# A nanobody against a DUF3297 family protein, edit by edit

The target is a DUF3297 family protein from Comamonadaceae.

Target sequence: MSESNATRPALPDHLSIDPRSPHHVAAVFEHDIGIRFNGKERSDVEEYCVSEGWIKVPAGKTVDRKGRPLLLKLKGQVEAFYR

Starting nanobody, numbered sequentially along the chain: QVQLVESGGGLVQAGDSLRLSCAASGRTSDIRGMAWFRQAPGKEREFVAAIYWYYDYTYYADSVRGRFTISKDNAKNTVNLRMNSLKSEDTAIYYCAANELGINSLPPKPSRYSYWGQGTQVTVSS

The two are predicted to dock like this:
């Protein structure tokens, strides 16, 4: 019904864009999300976990047999926020 | 580096269905999200629907939810918008857009999309 932003859900500790992931939380993707990794914003994050300190990013443009992007896990300081 | 070409627009009557297509070419491997926006005369460009390129995750404006369906064909690098139960207020130029953003690739803001098609006219008479 309404597109108002009266209430935004809290960003989860662990979030994935993959709808088949147990960490996919559809409500947060209606909003403009930012991710910092080691103090720098990144625009290519497909999954993150703040408490464990990692992000997953595409390893180039290649997908596997099931059409999922091949991902690299990078360890470091993670901050997720709404813009 | 990425070209988007829309097709499938036309003149239809209220209640009809129409299918729009958006063909992507060029460096399409960088695309993460694709969306449809529309603009009626004298109005701002408004969000219609979006899909994450590699998965079937979709997101719709409230005004079209339940009537429109966005889908993709990875083999053809094509995103489609099936529009059912069209109303006169759906009359607009429909634009395909794409971006390279990851987790935030679906926001309803035009400024988040780097590539745009030329648009295709949909006119719904009643």
């Amino acid at each position: 019904m309404s597109e108002s932003n009266a209430t935004r859900p809290a960003l989860p500790d662990h979030l994935s864009i993959d709808p088949r992931s147990p960490h996919h939380v559809a409500a947060v993707f209606e909003h403009d999300i930012g991710i910092r990794f080691n103090g720098k914003e990144r625009s290519d994050v497909e999954e993150y976990c703040v408490s464990e300190g990692w992000i997953k990013v595409p390893a180039g443009k290649t997908v596997d047999r099931k059409g999922r992007p091949l991902l690299l896990k990078l360890k470091g300081q993670v901050e997720a926020f709404y813009r | 580096q990425v070209q988007l070409v829309e097709s499938g627009g036309g003149l239809v009557q209220a209640g009809d269905s129409l299918r729009l297509s958006c063909a992507a070419s060029g460096r399409t491997s960088d695309i993460r999200g694709m969306a449809w926006f529309r603009q009626a005369p004298g109005k701002e460009r408004e969000f219609v629907a979006a899909i994450y390129w590699y998965y079937d995750y979709t997101y719709y404006a409230d005004s079209v939810r339940g009537r429109f369906t966005i889908s993709k064909d990875n083999a053809k690098n094509t995103v489609n918008l099936r529009m059912n139960s069209l109303k006169s207020e759906d009359t607009a130029i429909y634009y395909c857009a794409a971006n390279e953003l990851g987790i935030n690739s679906l926001p309803p803001k035009p400024s988040r999309y780097s590539y745009w098609g030329q648009g295709t006219q949909v006119t719904v008479s009643s």

All structures and binding effects described here are computed, and none has been measured.

## 1. Candidate Tyr52Arg/Ile103Leu

In the binder's CDR2, Tyr52 packs against target Ile17 and hydrogen-bonds to Glu46. In CDR3, Ile103 sits among target Leu15, Phe29, Ile33, Ile35 and Tyr48, with a backbone hydrogen bond to Val45.

Predicted binding is greatly improved, and both edits enter the baseline. Arg52 hydrogen-bonds to target His24 and the Ile17 backbone while packing against Ile17 and Phe29. Leu103 keeps the backbone bond and trades target Ile33 for Ser16, Ile17, Val45 and Glu46. Arginine's reach and leucine's different branching may both help.

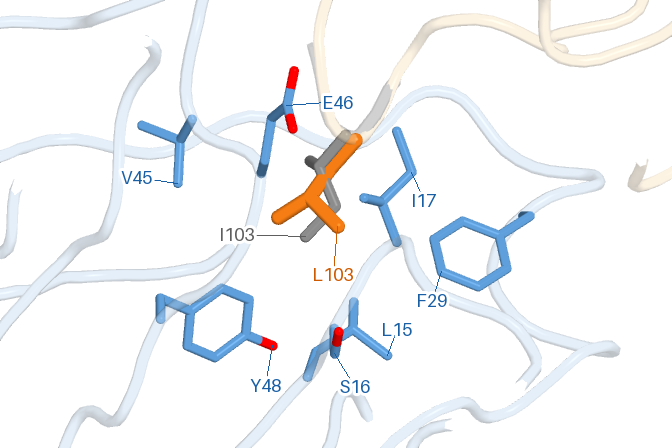
Ile103Leu near target Leu15, Ile17, Phe29, Val45 and Tyr48, with the old side chain gray, the new one orange and target residues blue. Throughout, dashed lines are the polar contacts of just the one model drawn; the description keeps to bonds found in a majority of the models.

## 2. Candidate Lys109Ala

The binder's CDR3 Lys109 forms a salt bridge with target Asp32. With alanine there, predicted affinity falls, and the baseline stands. Ala109 makes no lasting contact, so the lost charge pair is the likely cause.

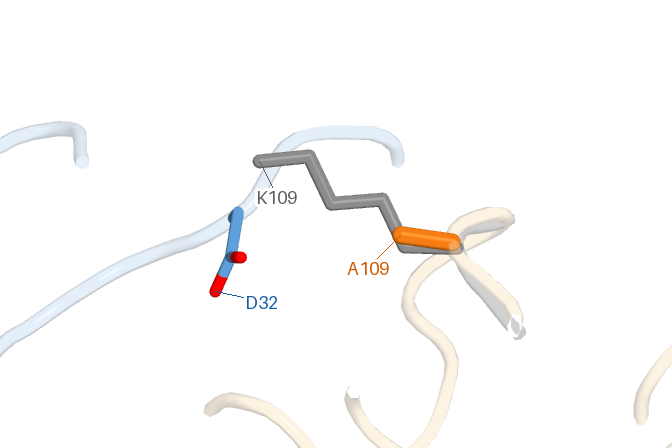
Lys109Ala beside target Asp32.

## 3. Candidate Arg27Asp/Arg52Asn

The binder's CDR1 Arg27 lies near the like-charged target Lys61, while Arg52 engages target Ile17, His24 and Phe29.

This candidate is expected to be a much weaker binder and is dropped. Asp27 gains a salt bridge to target Lys61, but the short Asn52 only grazes Ile17. Losing arginine's contacts probably outweighs the new charge pair.

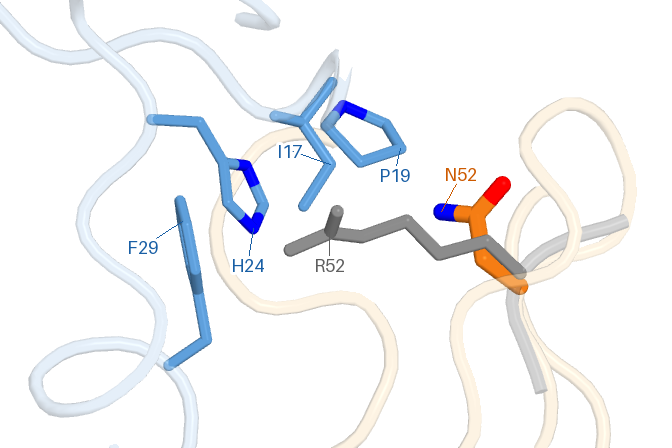
Arg52Asn with target Ile17, Pro19, His24 and Phe29.

## 4. Candidate Ser29Phe/Pro107Val

Both binder residues make only glancing contact, CDR1 Ser29 with target Lys61 and CDR3 Pro107 with target Phe29 and His31.

The pair is predicted to bind better and joins the baseline. The binder's Phe29 packs against target Val63, and Val107 against target Asp32. Binder Arg52 also gains a salt bridge to target Glu46. Filling underused space plausibly helps, though neither edit is tested alone.

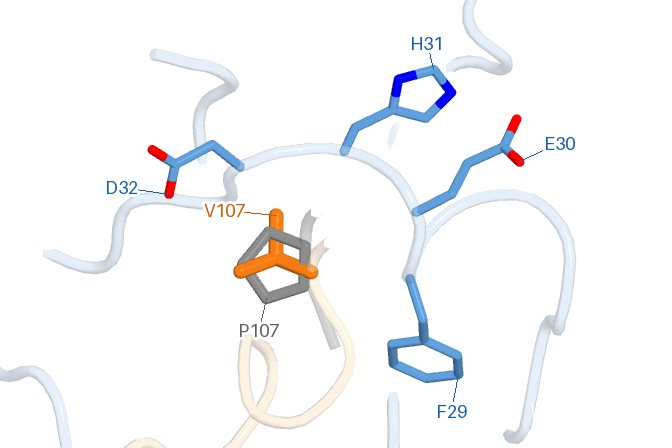
Pro107Val next to target Phe29, Glu30, His31 and Asp32.

## 5. Candidate Leu103Trp/Lys109Gly

Binder Leu103 fills the hydrophobic pocket around target Leu15, Ile35 and Tyr48, and Lys109 pairs with target Asp32.

Predicted binding is sharply reduced, so the baseline stays. The modelled complex is too uncertain for contacts to be read. Tryptophan may be too bulky here, and glycine removes a charge already seen to be useful.

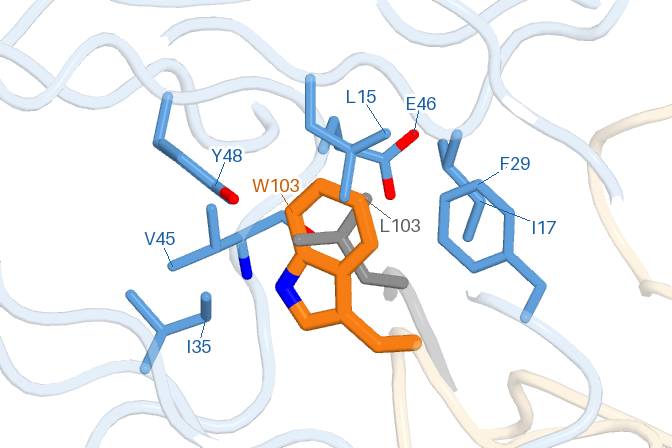
Leu103Trp with target Leu15, Ile17, Phe29, Ile35, Val45 and Tyr48.

## 6. Candidate Tyr59Lys/Val107Asp

The binder's CDR2 Tyr59 packs against and hydrogen-bonds to target Glu30, while Val107 rests on target Asp32.

Predicted binding is essentially unchanged, and neither edit is kept. Lys59 hydrogen-bonds to the backbone of target Phe29, and Asp107 brings negative charge close to target Asp32. The effects may cancel, or both positions may be tolerant.

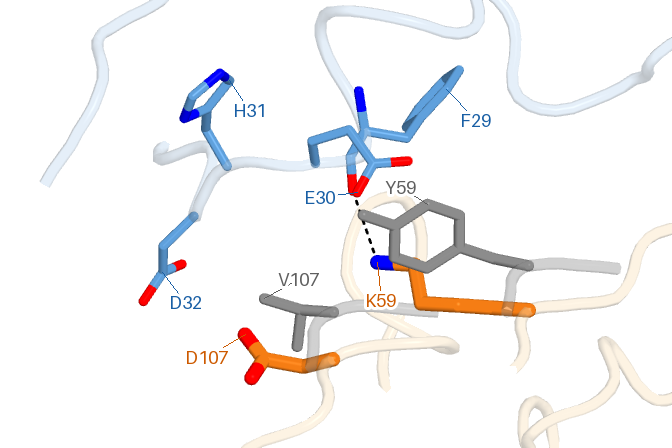
Val107Asp and Tyr59Lys along target Phe29, Glu30, His31 and Asp32.

## 7. Candidate Arg32His

In CDR1, the binder's Arg32 forms a salt bridge with target Glu46. The edit is computed to be unfavorable and is discarded. His32 merely brushes target Glu46 and Pro58. Being shorter and mostly neutral, histidine probably cannot sustain the charge pair.

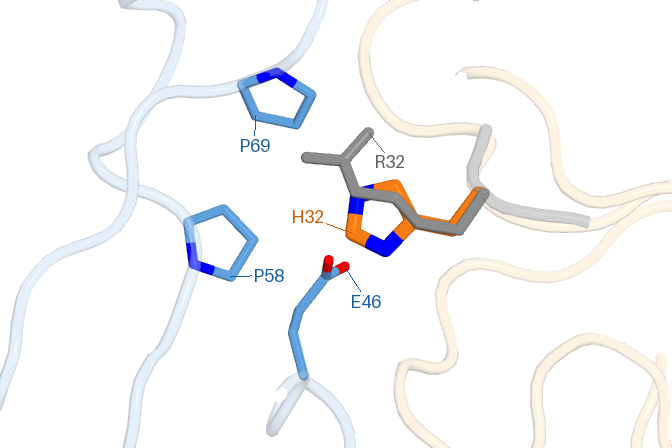
Arg32His near target Glu46, Pro58 and Pro69.

## 8. Candidate Gly102Asn/Ser105Phe

In the binder's CDR3, Gly102 makes a backbone hydrogen bond with target Ser43, and Ser105 lightly touches target Ile17.

Predicted affinity falls steeply, leaving the baseline in place. Asn102 touches target Ser43 without that bond, and Phe105 enters the pocket that binder Leu103 fills in the baseline. The binder shifts, and its Arg32 loses target Glu46. The new ring may be pulling the loop out of register.

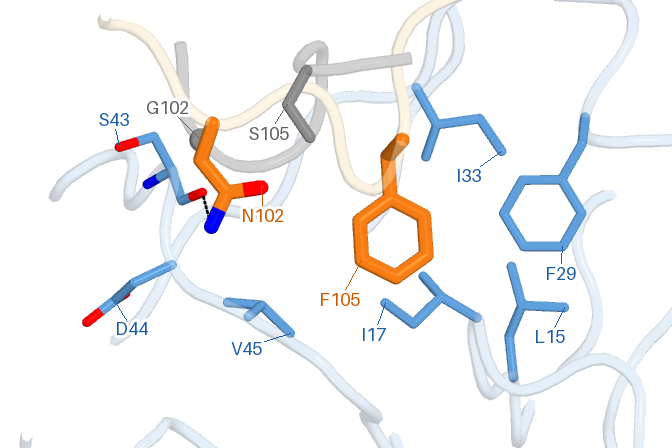
Gly102Asn and Ser105Phe near target Leu15, Phe29, Ile33, Ser43 and Val45, with the old binder laid onto the new pose.

## 9. Candidate Arg32Ile

This edit replaces binder Arg32, the partner of target Glu46, with a hydrophobic residue. The candidate is predicted to bind far worse and is set aside. Ile32 scarcely reaches Glu46, and binder Lys109 also loses its salt bridge to target Asp32. The arginine may therefore help seat the whole binder.

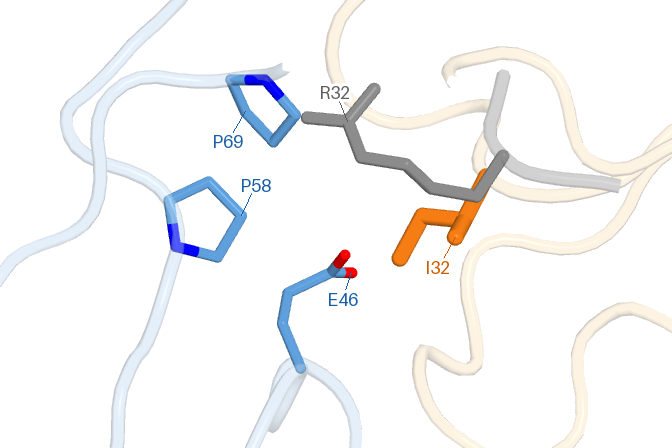
Arg32Ile with target Glu46, Pro58 and Pro69.

## 10. Candidate Arg32Thr/Arg112Ala

Binder Arg32 pairs with target Glu46. CDR3 Arg112 pairs with target Asp32, though it also lies near the target's positive Arg83.

Predicted binding is greatly reduced, and the baseline holds. Neither new residue keeps a steady contact, and binder Asn104 loses its hydrogen bond to target Asp32. Removing two salt bridges likely costs more than easing the repulsion returns.

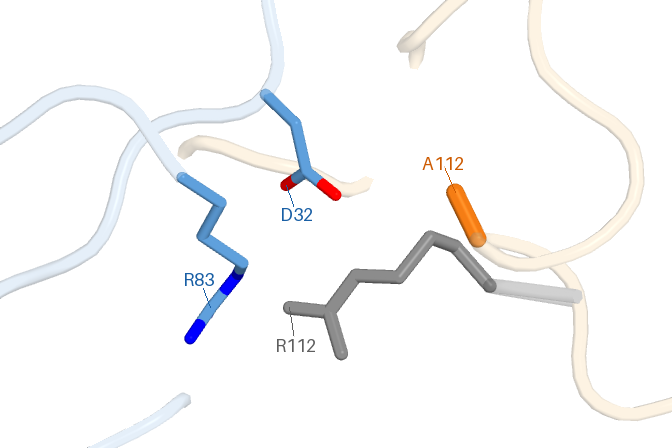
Arg112Ala beside target Asp32 and Arg83.

## 11. Candidate Ser105Thr/Pro108Leu

Binder Ser105 grazes target Ile17, and CDR3 Pro108 packs against target Glu30.

A weaker binder is expected, so both edits are dropped. Thr105 just touches target Asp32, and Leu108 meets Met1 and Glu3 at the target's N-terminus. Binder Arg52 loses its salt bridge to target Glu46. Proline may have been holding the loop in a useful shape.

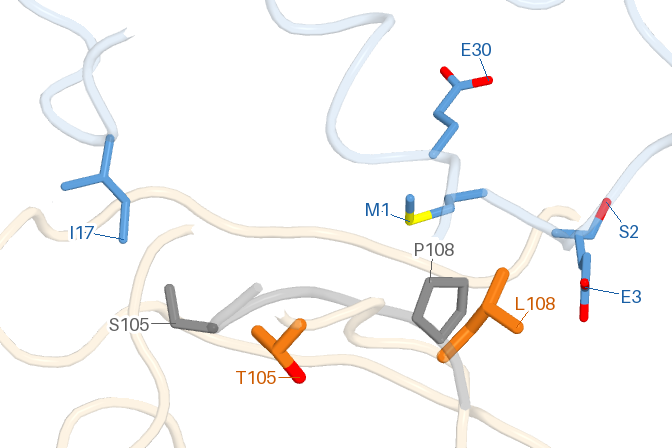
Pro108Leu and Ser105Thr with target Met1, Glu3, Ile17 and Glu30.

## 12. Candidate Arg52Trp

In the current baseline, binder Arg52 packs against target Ile17 and pairs with Glu46. Predicted affinity falls with tryptophan, so arginine stays. Trp52 packs against target Ile17, His24 and Phe29 but forms no salt bridge. Aromatic surface apparently cannot replace arginine's polar interactions.

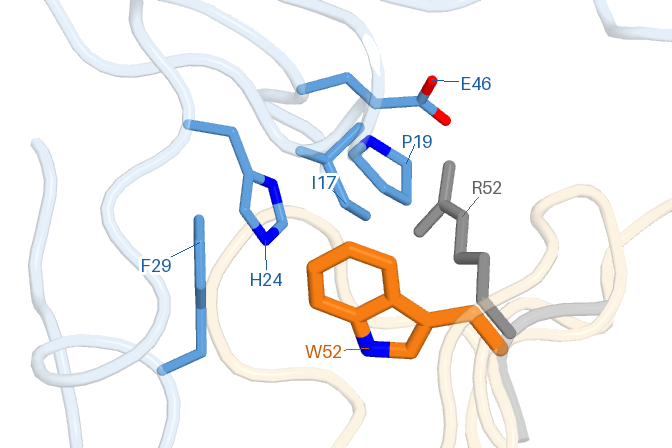
Arg52Trp among target Ile17, Pro19, His24, Phe29 and Glu46.

## 13. Candidate Asp56Val/Asn104Trp

The binder's CDR2 Asp56 has no lasting target contact. CDR3 Asn104 hydrogen-bonds to target Asp32 and the Ile33 backbone.

The pair is computed to be strongly unfavorable and is rejected. Val56 only brushes target Pro19. Trp104 gives up both bonds and enters the hydrophobic pocket, while binder Leu103 loses target Ile35. Despite its broad packing, the ring probably disrupts a site that is already occupied.

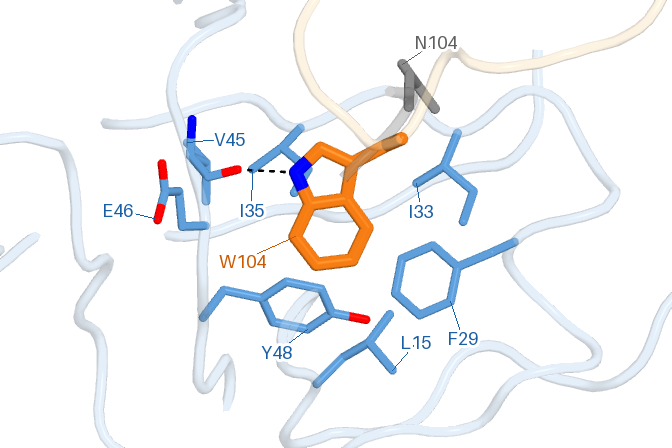
Asn104Trp with target Leu15, Phe29, Ile33, Ile35, Val45 and Tyr48.

## 14. Candidate Arg52Ile/Gly102Tyr

Binder Arg52 contacts target Ile17 and Glu46, and Gly102 bonds backbone to backbone with target Ser43.

This candidate is predicted to bind worse, and the baseline remains. Ile52 keeps only the Ile17 packing. Tyr102 lies across target Ser43, Asp44, Glu46 and Pro58 without the backbone bond, and binder Leu103 loses target Leu15 and Phe29. Either the missing charge or the crowded loop could be responsible.

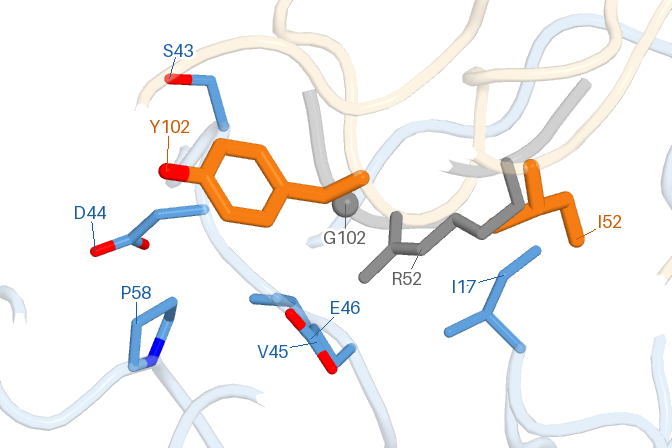
Gly102Tyr and Arg52Ile near target Ile17, Ser43, Asp44, Glu46 and Pro58.

## 15. Candidate Tyr59Val/Arg112Lys

Binder Tyr59 hydrogen-bonds to target Glu30, and Arg112 pairs with target Asp32 close to Arg83.

Predicted affinity rises, and both edits are carried forward. Val59 has no steady contact, while Lys112 keeps both the salt bridge and the like-charged neighbor. Binder Lys109 loses its own bridge to target Asp32. The contacts do not explain the gain, but they suggest that the bond to Glu30 is dispensable.

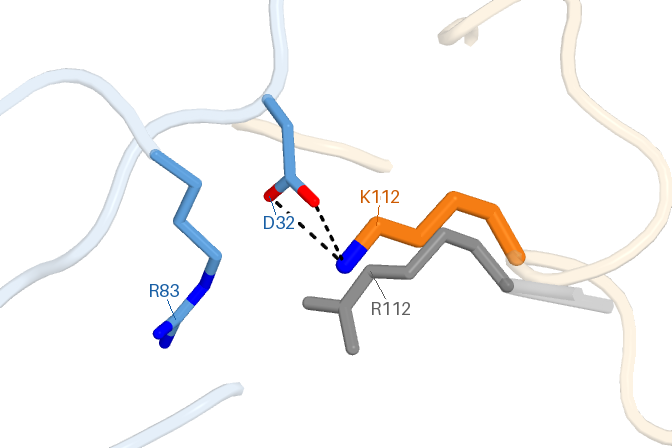
Arg112Lys beside target Asp32 and Arg83.

## 16. Candidate Leu106Ile

The binder's CDR3 Leu106 makes only marginal contact with target Phe29. Predicted binding is improved, and the edit joins the baseline. Ile106 packs against that ring, suggesting that branching closer to the backbone gives a snugger fit at the same size.

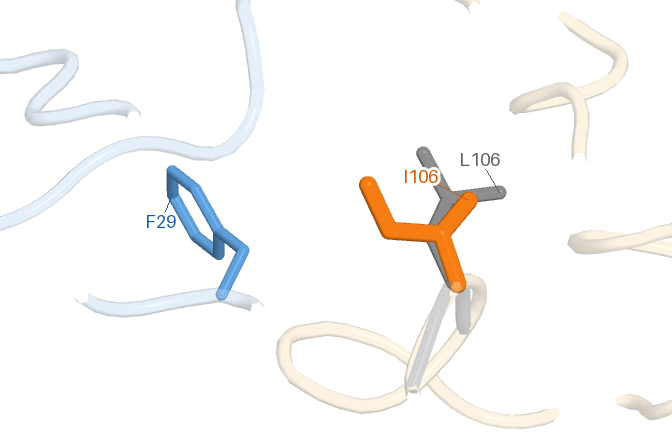
Leu106Ile next to target Phe29.

## 17. Candidate Asn104Tyr/Lys112Ala

Both binder residues hold target Asp32, Asn104 by a hydrogen bond and Lys112 by a salt bridge. Asn104 also bonds to the target's Ile33 backbone.

The candidate is expected to be a far weaker binder and is discarded. Tyr104 only packs against target Ile33, and Ala112 loses contact. Stripping these polar partners from Asp32 is a likely cause.

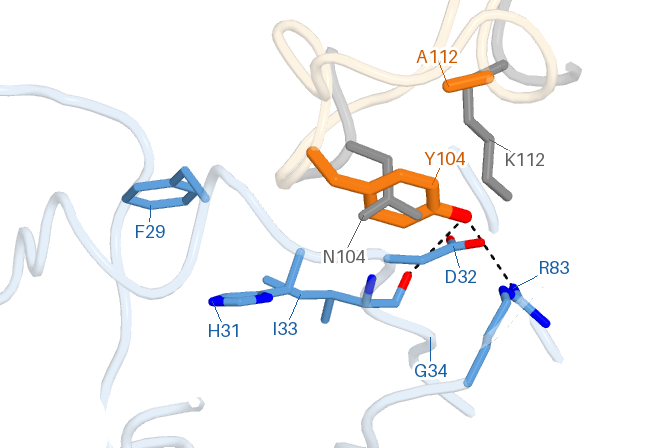
Asn104Tyr and Lys112Ala around target His31, Asp32, Ile33 and Arg83.

## 18. Candidate Arg32Val/Tyr57His

Binder Arg32 pairs with target Glu46, and CDR2 Tyr57 packs against target Pro19 and His24.

Predicted affinity falls sharply, so neither edit is kept. Val32 makes no steady contact, and His57 moves to target Ala26 and Phe29. Binder Arg52 loses its hydrogen bonds to target Ile17 and His24. Given candidate 9, losing Arg32 could be explanation enough, which leaves the effect of His57 unclear.

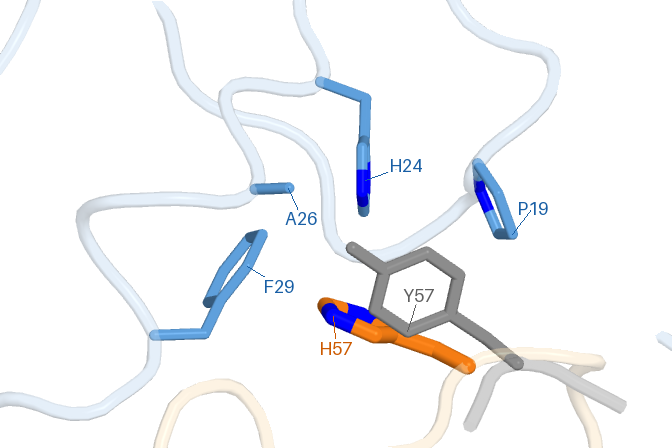
Tyr57His with target Pro19, His24, Ala26 and Phe29.

## What this target wants from a binder

The best design is candidate 16, which carries Ser29Phe/Tyr52Arg/Tyr59Val/Ile103Leu/Leu106Ile/Pro107Val/Arg112Lys. It is predicted to bind far better than the starting nanobody, with a confidently modelled interface.

Final sequence: QVQLVESGGGLVQAGDSLRLSCAASGRTFDIRGMAWFRQAPGKEREFVAAIRWYYDYTVYADSVRGRFTISKDNAKNTVNLRMNSLKSEDTAIYYCAANELGLNSIVPKPSKYSYWGQGTQVTVSS

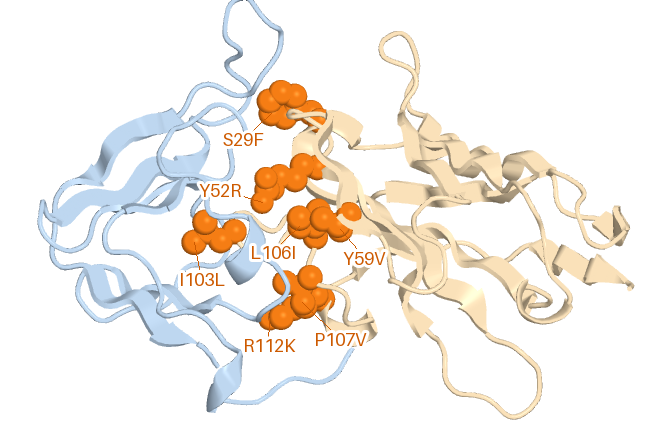
The final complex, with the target pale blue, the binder pale orange and side chains that differ from the start shown as orange spheres.

The predictions favor an aliphatic anchor, binder Leu103, in the pocket of target Leu15, Ile17, Ile35, Val45 and Tyr48. Around it they favor glycine at binder position 102 for the backbone bond to target Ser43, asparagine at 104 for hydrogen bonds to target Asp32 and Ile33, and isoleucine at 106 against target Phe29.

They also favor long, positive binder side chains: Arg32 facing target Glu46, Arg52 reaching target Ile17 and His24, and Lys112 facing target Asp32. Binder Lys109 looks worth keeping too, although its salt bridge is absent from the final model.

Aromatic residues appear to suit CDR1 and CDR2. Binder Phe29 covers target Lys61, Val63 and Pro69, while binder Tyr54, Tyr55 and Tyr57 cover the surface around target Pro19, His24 and Arg68, though none is tested alone.

The predictions argue against neutralizing those positive residues and against large rings at binder positions 102 to 105, although each such ring comes with a second edit. Extra packing does not predict stronger binding here when it comes at the expense of salt bridges and backbone hydrogen bonds.